# A nanobody against a Sphingomonas hemerythrin domain

The starting design is a nanobody (VHH) set against a mostly helical face of a hemerythrin domain-containing protein from an unclassified Sphingomonas.

Target sequence: MSHHSLERLIGDHRRIVALATALADAAVDPHQRPHQLRDAVDGLLEAVIPHLANGDRDIYPRLLACNDDPDARAAHDAIRRFEGAAVDWLGYGAHWHEEAIMRDRAGFAEATAQLIDQLHARMRSENELLYPLALQASAIRLRA

Starting nanobody: EVQLVESGGGLVQAGGSLRLSCVASGIISSSGQMAWYRQPPGNERDWVATIARSITAYADSVKGRFTVSRDNAKNTLYLQMNSLEPEDTATYYCWDSARNIWGQGTLVTVSS

The predicted pose of the binder on its target:
Amino acid sequence: MSHHSLERLIGDHRRIVALATALADAAVDPHQRPHQLRDAVDGLLEAVIPHLANGDRDIYPRLLACNDDPDARAAHDAIRRFEGAAVDWLGYGAHWHEEAIMRDRAGFAEATAQLIDQLHARMRSENELLYPLALQASAIRLRA
Amino acid sequence: EVQLVESGGGLVQAGGSLRLSCVASGIISSSGQMAWYRQPPGNERDWVATIARSITAYADSVKGRFTVSRDNAKNTLYLQMNSLEPEDTATYYCWDSARNIWGQGTLVTVSS
């Protein structure tokens, strides 16, 4: 049984959206110093990495085992698209150390926007498809 | 002031193995990101591997051959390097994200 509840997972999404929005805005602001941008990256990583890893470990395997549900194909396709996201965020965090940001602000902003777009797509799919299926499959609870 | 000190480098024949250590002189966050980089002679510093908590990521060139791990009780980051190739010859650096500090490096030379 997963230790996760829908209430907490949606709360995580709200926190992640706030951090991601702040980073996206900062990444295109020329007045932000590289050290400030790196701090924002670290803050987002602390929220995103555990959230993605928890889903990949505790929720998605249960959904992949549910082959009888009418939405199973859509769920499997979505999960397949999200494969490796936590690792991608780790690589992004290692690549964009403070000196790298200083050397290539435009590349940093582009990479940041692309990963945040992918993150939003995953969270939307979770809110609209994957978490409802997880409730139906008793892979998560409604309330903590 | 926290410092990172790498060790374990040396000369090794192709196909061999080495284990690098990076010891921190002070307490490093167990949840923070740490990484290994390498700088081949005459080239820029390249990312090798990173770890945050228990999650790891690797450059394509080292996947399956290198393993990063950490021992929080010893404030130590490790890089196990197997099936070494001459292209792995470089000075290897440890990095701590939270403090943005780098070690001084340890030289690995892989002979053919």

Numbering is sequential along each chain, with no antibody scheme applied. All structures and outcomes here are computed, and none has been tested experimentally.

The nanobody's CDR2 lies across the target's Ile49, Ala53, Leu90 and Ala94, and its Arg53 forms a salt bridge with target Glu46. From CDR1, Gln33 hydrogen-bonds to target Arg38 and the backbone of Leu90. In CDR3, Trp95 rests against target Arg38 and His97, while Ser97 and Asn100 hydrogen-bond to target Asp42 and Glu98, respectively. Framework aromatics help cover target Ala94 and His97.

Each variant is built from and compared with the best design so far, called the reference.

## 1. Phenylalanine in place of Ala52

With phenylalanine in place of Ala52 in CDR2, the variant is predicted to bind more strongly than the starting design. Alanine only grazes target Leu90, whereas the ring reaches Glu46, Ile49, Pro50 and Leu90. Covering this largely nonpolar patch probably explains the gain, and Phe52 is carried forward.

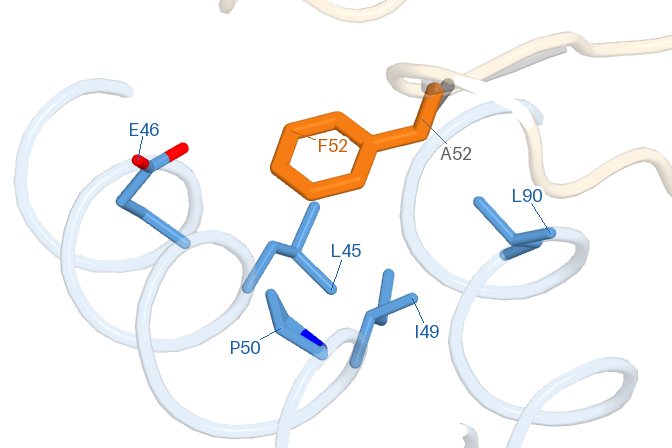
Phenylalanine (orange) in place of Ala52 (gray), with target Leu45, Glu46, Ile49, Pro50 and Leu90 in blue. These views use one predicted model apiece and draw its polar contacts as dashes; the text follows the consensus of the predictions, so the two can differ.

## 2. Threonine in place of Ser31

In the modelled complex, the variant with threonine in place of Ser31 in CDR1 binds about as favorably as the reference. The extra methyl group turns a glancing touch on target Glu46 into closer packing, apparently to little effect. Ser31 stays.

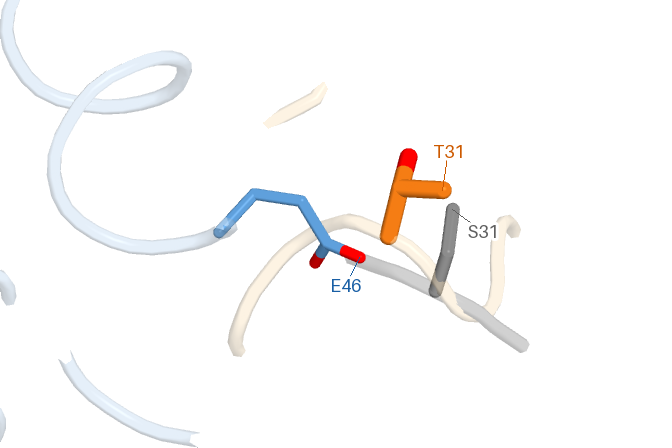
Threonine in place of Ser31, beside target Glu46.

## 3. Valine in place of Ile55, serine in place of Asn100

Judged against the reference, valine in place of Ile55 in CDR2 and serine in place of Asn100 in CDR3 together improve predicted binding. Valine keeps target Ile49 and Leu90 but gives up Ala53. Asparagine bonds to target Glu98 and Glu99 in the reference, and serine only to Glu98.

Elsewhere, the binder's Arg53 gains contact with target Pro50, its Trp95 meets Ala94, and its Ser97 regains the hydrogen bond to Asp42. The shorter side chains may let the whole interface settle, though this variant cannot apportion the credit. Both mutations are kept.

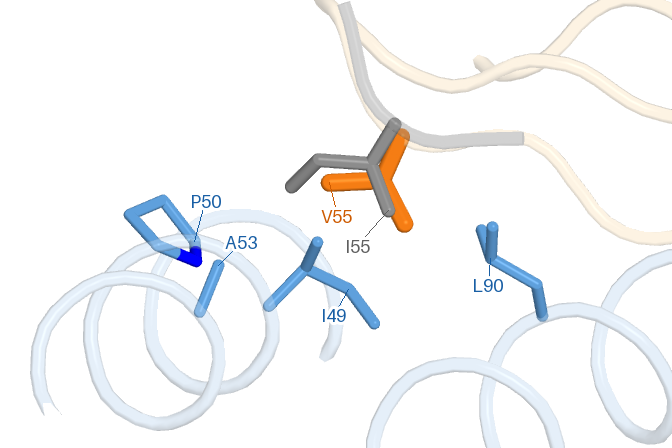
Valine in place of Ile55, with target Ile49, Pro50, Ala53 and Leu90.

## 4. Methionine in place of Gln33, glycine in place of Val55

Once methionine replaces Gln33 in CDR1 and glycine replaces Val55, the nanobody is expected to be a far weaker binder. No reliable pose emerges. Methionine cannot reproduce glutamine's hydrogen bonds to the target backbone at Leu90 and Ala94, and glycine has no side chain to cover Ile49 and Leu90. Either loss could be responsible, and the reference stands.

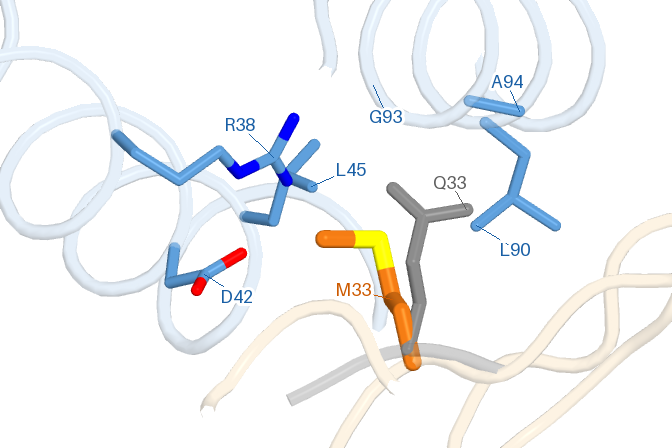
Methionine in place of Gln33, laid onto the earlier design's pose near target Arg38, Leu90, Gly93 and Ala94.

## 5. Tyrosine in place of Phe52, phenylalanine in place of Ala98

The variant with tyrosine in place of Phe52 and phenylalanine in place of Ala98 in CDR3 is predicted to bind far less strongly. In the reference, Phe52 lies against target Leu45, Glu46, Ile49 and Leu90. Tyrosine loses Leu45 and Glu46 and picks up Pro50, perhaps because its hydroxyl suits the nonpolar patch poorly. Phe98 finds no lasting partner, where alanine brushed target Asp42.

Hydrogen bonds from binder Gln33 to the target's Ala94 backbone and from binder Ser97 to Asp42 also disappear. Neither mutation is kept.

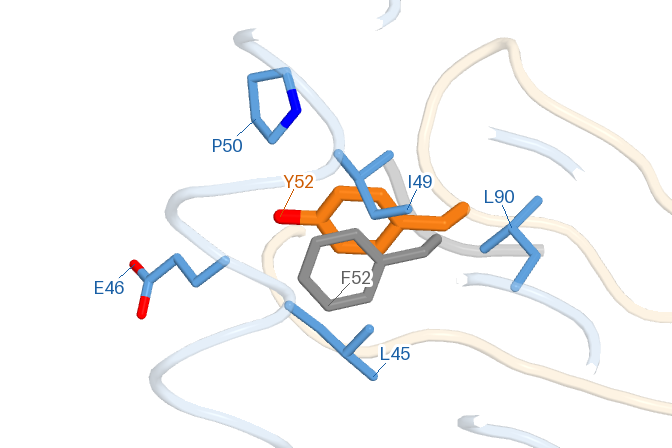
Tyrosine in place of Phe52, with target Leu45, Glu46, Ile49, Pro50 and Leu90.

## 6. Tyrosine in place of both Phe52 and Ser100

In the modelled complex, the variant with tyrosine in place of both Phe52 and Ser100 binds far less favorably. Its placement is too uncertain to show what becomes of Phe52's packing or Ser100's bond to target Glu98. A second poor result casts suspicion on Tyr52, but both variants carry another bulky mutation. The reference is unchanged.

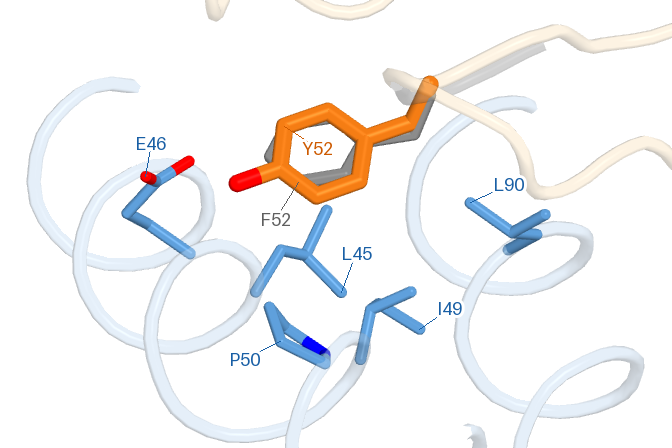
Tyrosine in place of Phe52, laid onto the earlier design's pose near target Leu45, Glu46, Ile49 and Leu90.

## 7. Threonine in place of Phe52

Judged against the reference, threonine in place of Phe52 greatly diminishes predicted binding. The model finds no dependable pose. Threonine is probably too short to span target Leu45, Ile49 and Leu90. Since the still smaller alanine supports a pose in the starting design, threonine's hydroxyl or branched shape may also matter. Phe52 stays.

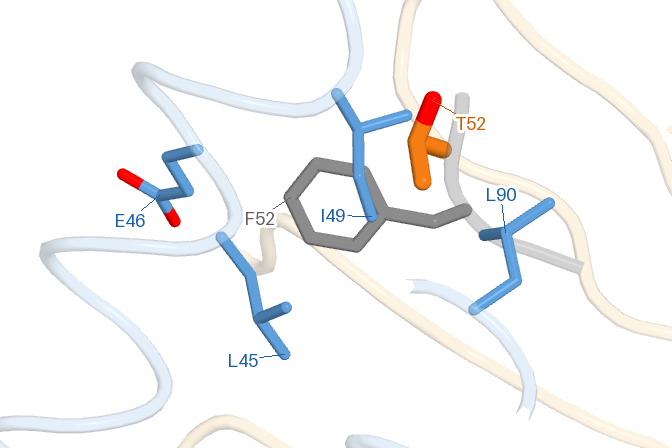
Threonine in place of Phe52, with target Leu45, Glu46, Ile49 and Leu90.

## 8. Isoleucine in place of Val55

Once isoleucine returns in place of Val55, the nanobody is expected to be a weaker binder. Though larger, it keeps target Leu90 and loses Ile49. Binder Phe52 also loses target Leu45, and binder Ser97 its bond to Asp42. The extra carbon seems to disturb the surrounding fit, which suggests that valine contributes to the gain in variant 3. Val55 stays.

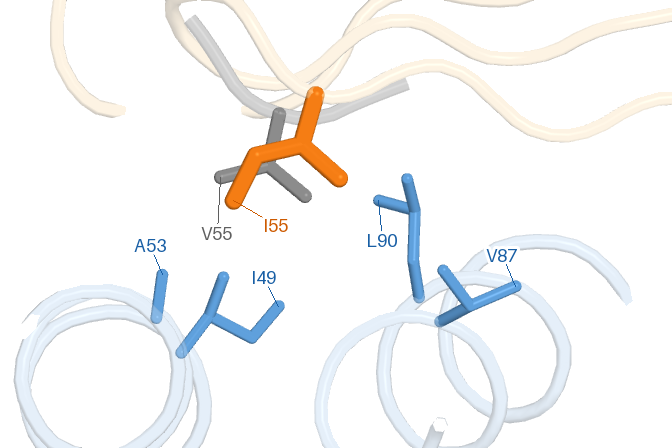
Isoleucine in place of Val55, with target Ile49, Ala53, Val87 and Leu90.

## 9. Tyrosine in place of Thr56, histidine in place of Ala98

The variant with tyrosine in place of Thr56 in CDR2 and histidine in place of Ala98 is predicted to bind less strongly. Like the residues they replace, Tyr56 only skims target Val87 and Leu90, and His98 only skims Asp42. The added bulk buys no contact, while binder Gln33 loses its bond to the target's Ala94 backbone. The contacts do not show which mutation is at fault, and both are dropped.

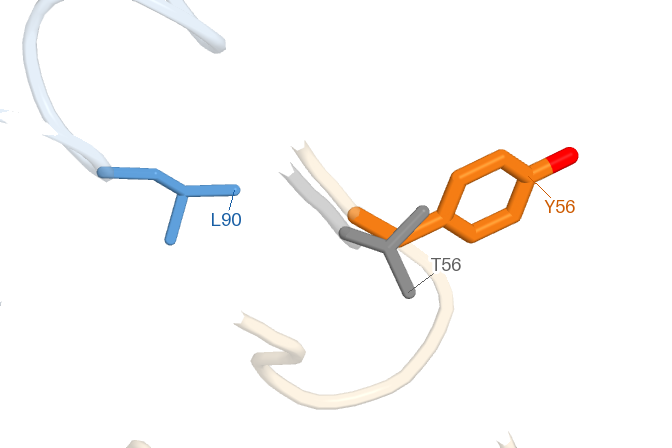
Tyrosine in place of Thr56, near target Leu90.

## 10. Leucine in place of Gln33, glutamine in place of Trp95

In the modelled complex, the variant with leucine in place of Gln33 and glutamine in place of Trp95 in CDR3 binds far less favorably. It has no trustworthy pose. Leucine's side chain cannot hydrogen-bond to the target backbone, and glutamine lacks the broad ring that covers target Arg38, Ala94 and His97. Either could be the cause, and the reference stands.

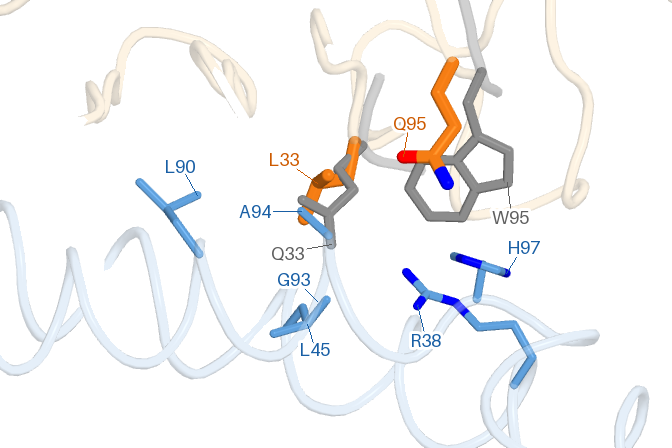
Leucine in place of Gln33 and glutamine in place of Trp95, with target Arg38, Leu90, Ala94 and His97.

## 11. Methionine in place of Phe52, histidine in place of Arg53

Judged against the reference, methionine in place of Phe52 and histidine in place of Arg53, both in CDR2, greatly improve predicted binding. Methionine meets target Leu45, Glu46, Ile49 and Leu90, just as phenylalanine does. Histidine keeps target Pro50 but forfeits the salt bridge to Glu46. Binder Val55 gains target Ala86, while binder Gln33 and Trp95 lose their contacts with Ala94.

These changes alone do not explain so large a gain. Possibly a flexible nonpolar chain fits the patch more comfortably than a rigid ring. Both mutations are carried forward.

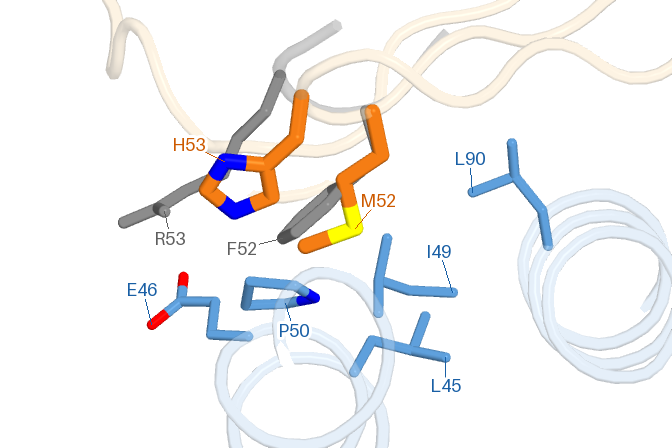
Methionine in place of Phe52 and histidine in place of Arg53, with target Leu45, Glu46, Ile49, Pro50 and Leu90.

## 12. Tyrosine in place of Thr50, isoleucine in place of Ala57

Once tyrosine replaces Thr50 and isoleucine replaces Ala57, both in CDR2, the nanobody is expected to be a far weaker binder. It settles into no convincing pose. Thr50 already sits against target Leu90 and Ala94, and Ala57 is just within reach of Val87 and Leu90, so larger side chains may crowd this helix. Neither is kept.

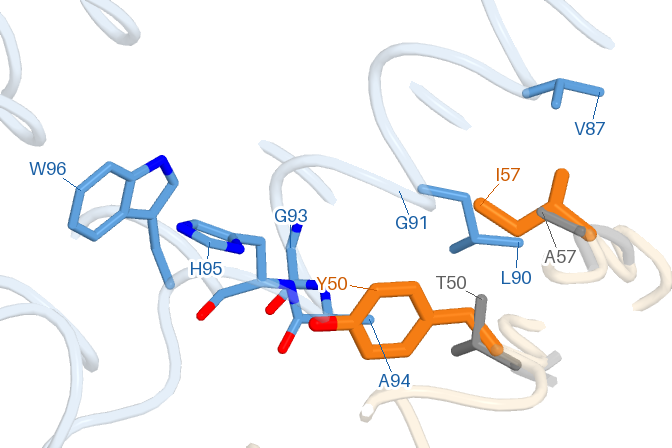
Tyrosine in place of Thr50 and isoleucine in place of Ala57, laid onto the earlier design's pose near target Val87, Leu90 and Ala94.

## 13. Tryptophan in place of Gln33, isoleucine in place of Val55

The variant with tryptophan in place of Gln33 and isoleucine in place of Val55 is predicted to bind far less strongly. Its pose is unresolved. In the reference, Gln33 bonds to target Arg38 and the Leu90 backbone, an arrangement a bulky indole is unlikely to copy. Val55 contacts target Ile49, Ala86, Val87 and Leu90, and isoleucine has already proved unfavorable there in an earlier background. Both may contribute, and both are dropped.

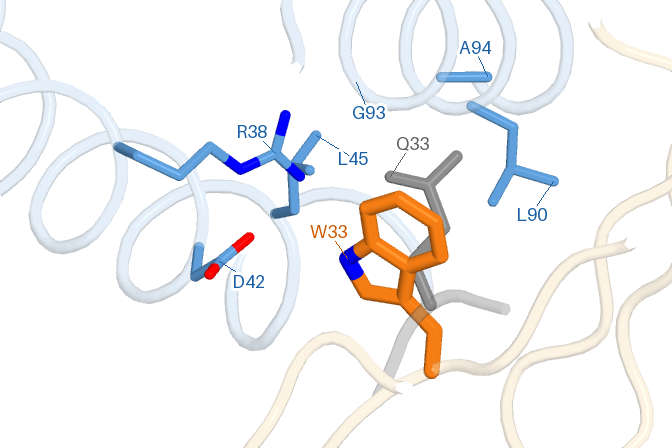
Tryptophan in place of Gln33, with target Arg38, Leu90, Gly93 and Ala94.

## 14. Tyrosine in place of Trp95, glycine in place of Ser100

In the modelled complex, the variant with tyrosine in place of Trp95 and glycine in place of Ser100 binds far less favorably. The smaller ring keeps target His97 but loses Arg38, and glycine has no hydroxyl for Glu98. Binder Ser97 also loses its bond to target Asp42, so CDR3 seems to loosen as a whole. The reference stands.

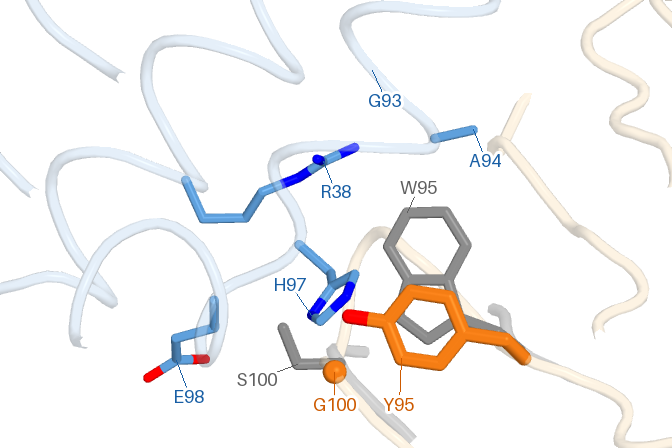
Tyrosine in place of Trp95 and glycine in place of Ser100, with target Arg38, His97 and Glu98.

## 15. Threonine in place of Ser97, lysine in place of Ser100

Judged against the reference, threonine in place of Ser97 and lysine in place of Ser100, both in CDR3, greatly diminish predicted binding. Threonine only brushes target Asp42, where serine forms a hydrogen bond. Lysine trades the bond to target Glu98 for a salt bridge with Asp39, and binder Glu44 pairs with target Arg103.

Meanwhile, binder Gln33 loses target Arg38, Gly93 and the Leu90 backbone. The nanobody appears to shift, and its new salt bridges do not compensate. Both serines stay.

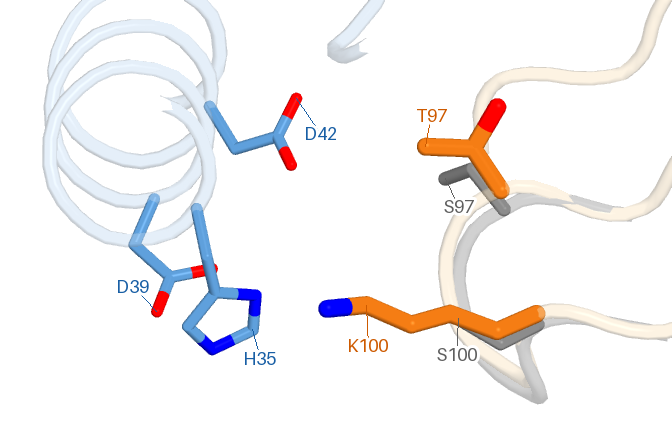
Threonine in place of Ser97 and lysine in place of Ser100, with the old binder laid onto the new pose near target His35, Asp39 and Asp42.

## 16. Arginine in place of His53

Once arginine returns in place of His53, the nanobody is expected to be neither a tighter nor a weaker binder. Arginine retains target Pro50 and restores the salt bridge to Glu46, which evidently adds little, perhaps because water competes for the charges. This points to Met52 as the main source of the gain in variant 11. His53 stays.

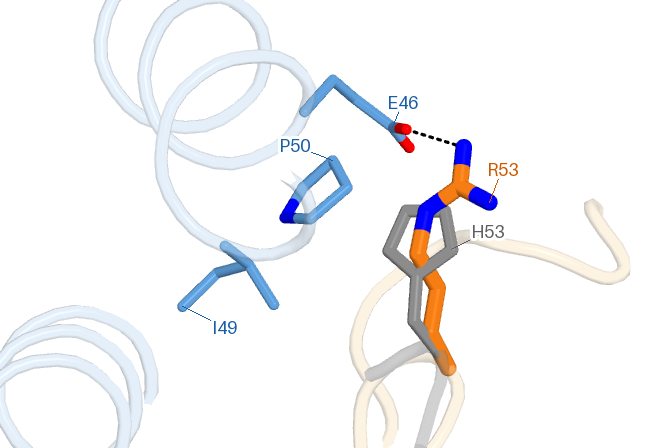
Arginine in place of His53, with target Glu46, Ile49 and Pro50.

## The final design

Variant 11 is the best overall, carrying Met52, His53, Val55 and Ser100. Its interface is modelled with confidence, and it is predicted to bind far better than the starting design.

Final nanobody: EVQLVESGGGLVQAGGSLRLSCVASGIISSSGQMAWYRQPPGNERDWVATIMHSVTAYADSVKGRFTVSRDNAKNTLYLQMNSLEPEDTATYYCWDSARSIWGQGTLVTVSS

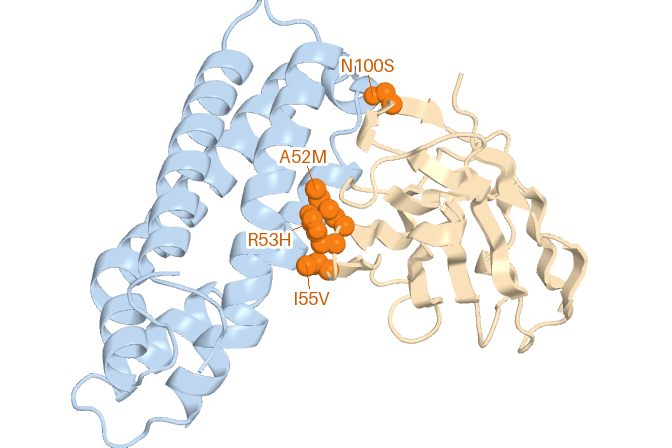
The final complex, with the target pale blue, the binder pale orange and the side chains that differ from the start as orange spheres.

## What this target wants

The predictions favor a close nonpolar fit over the target's Leu45, Ile49 and Leu90. Binder position 52 does best with methionine, followed by phenylalanine, and position 55 prefers valine to isoleucine. Position 53 accepts histidine or arginine against target Pro50.

They also favor keeping the binder's Gln33 for target Arg38 and the Leu90 backbone, its Trp95 for Arg38 and His97, and its small hydroxyl-bearing Ser97 and Ser100 for Asp42 and Glu98. That evidence comes from paired mutations, so each residue's share is uncertain. The framework's Tyr37, Trp47 and Trp102, never varied, complete the contact around target Ala94 and His97.

The predictions argue against threonine at binder position 52 and, less directly, against tyrosine there, nonpolar replacements for Gln33, and extra bulk at positions 50, 56, 57 and 98. They give no reason to pursue a salt bridge at the expense of the existing packing and hydrogen bonds.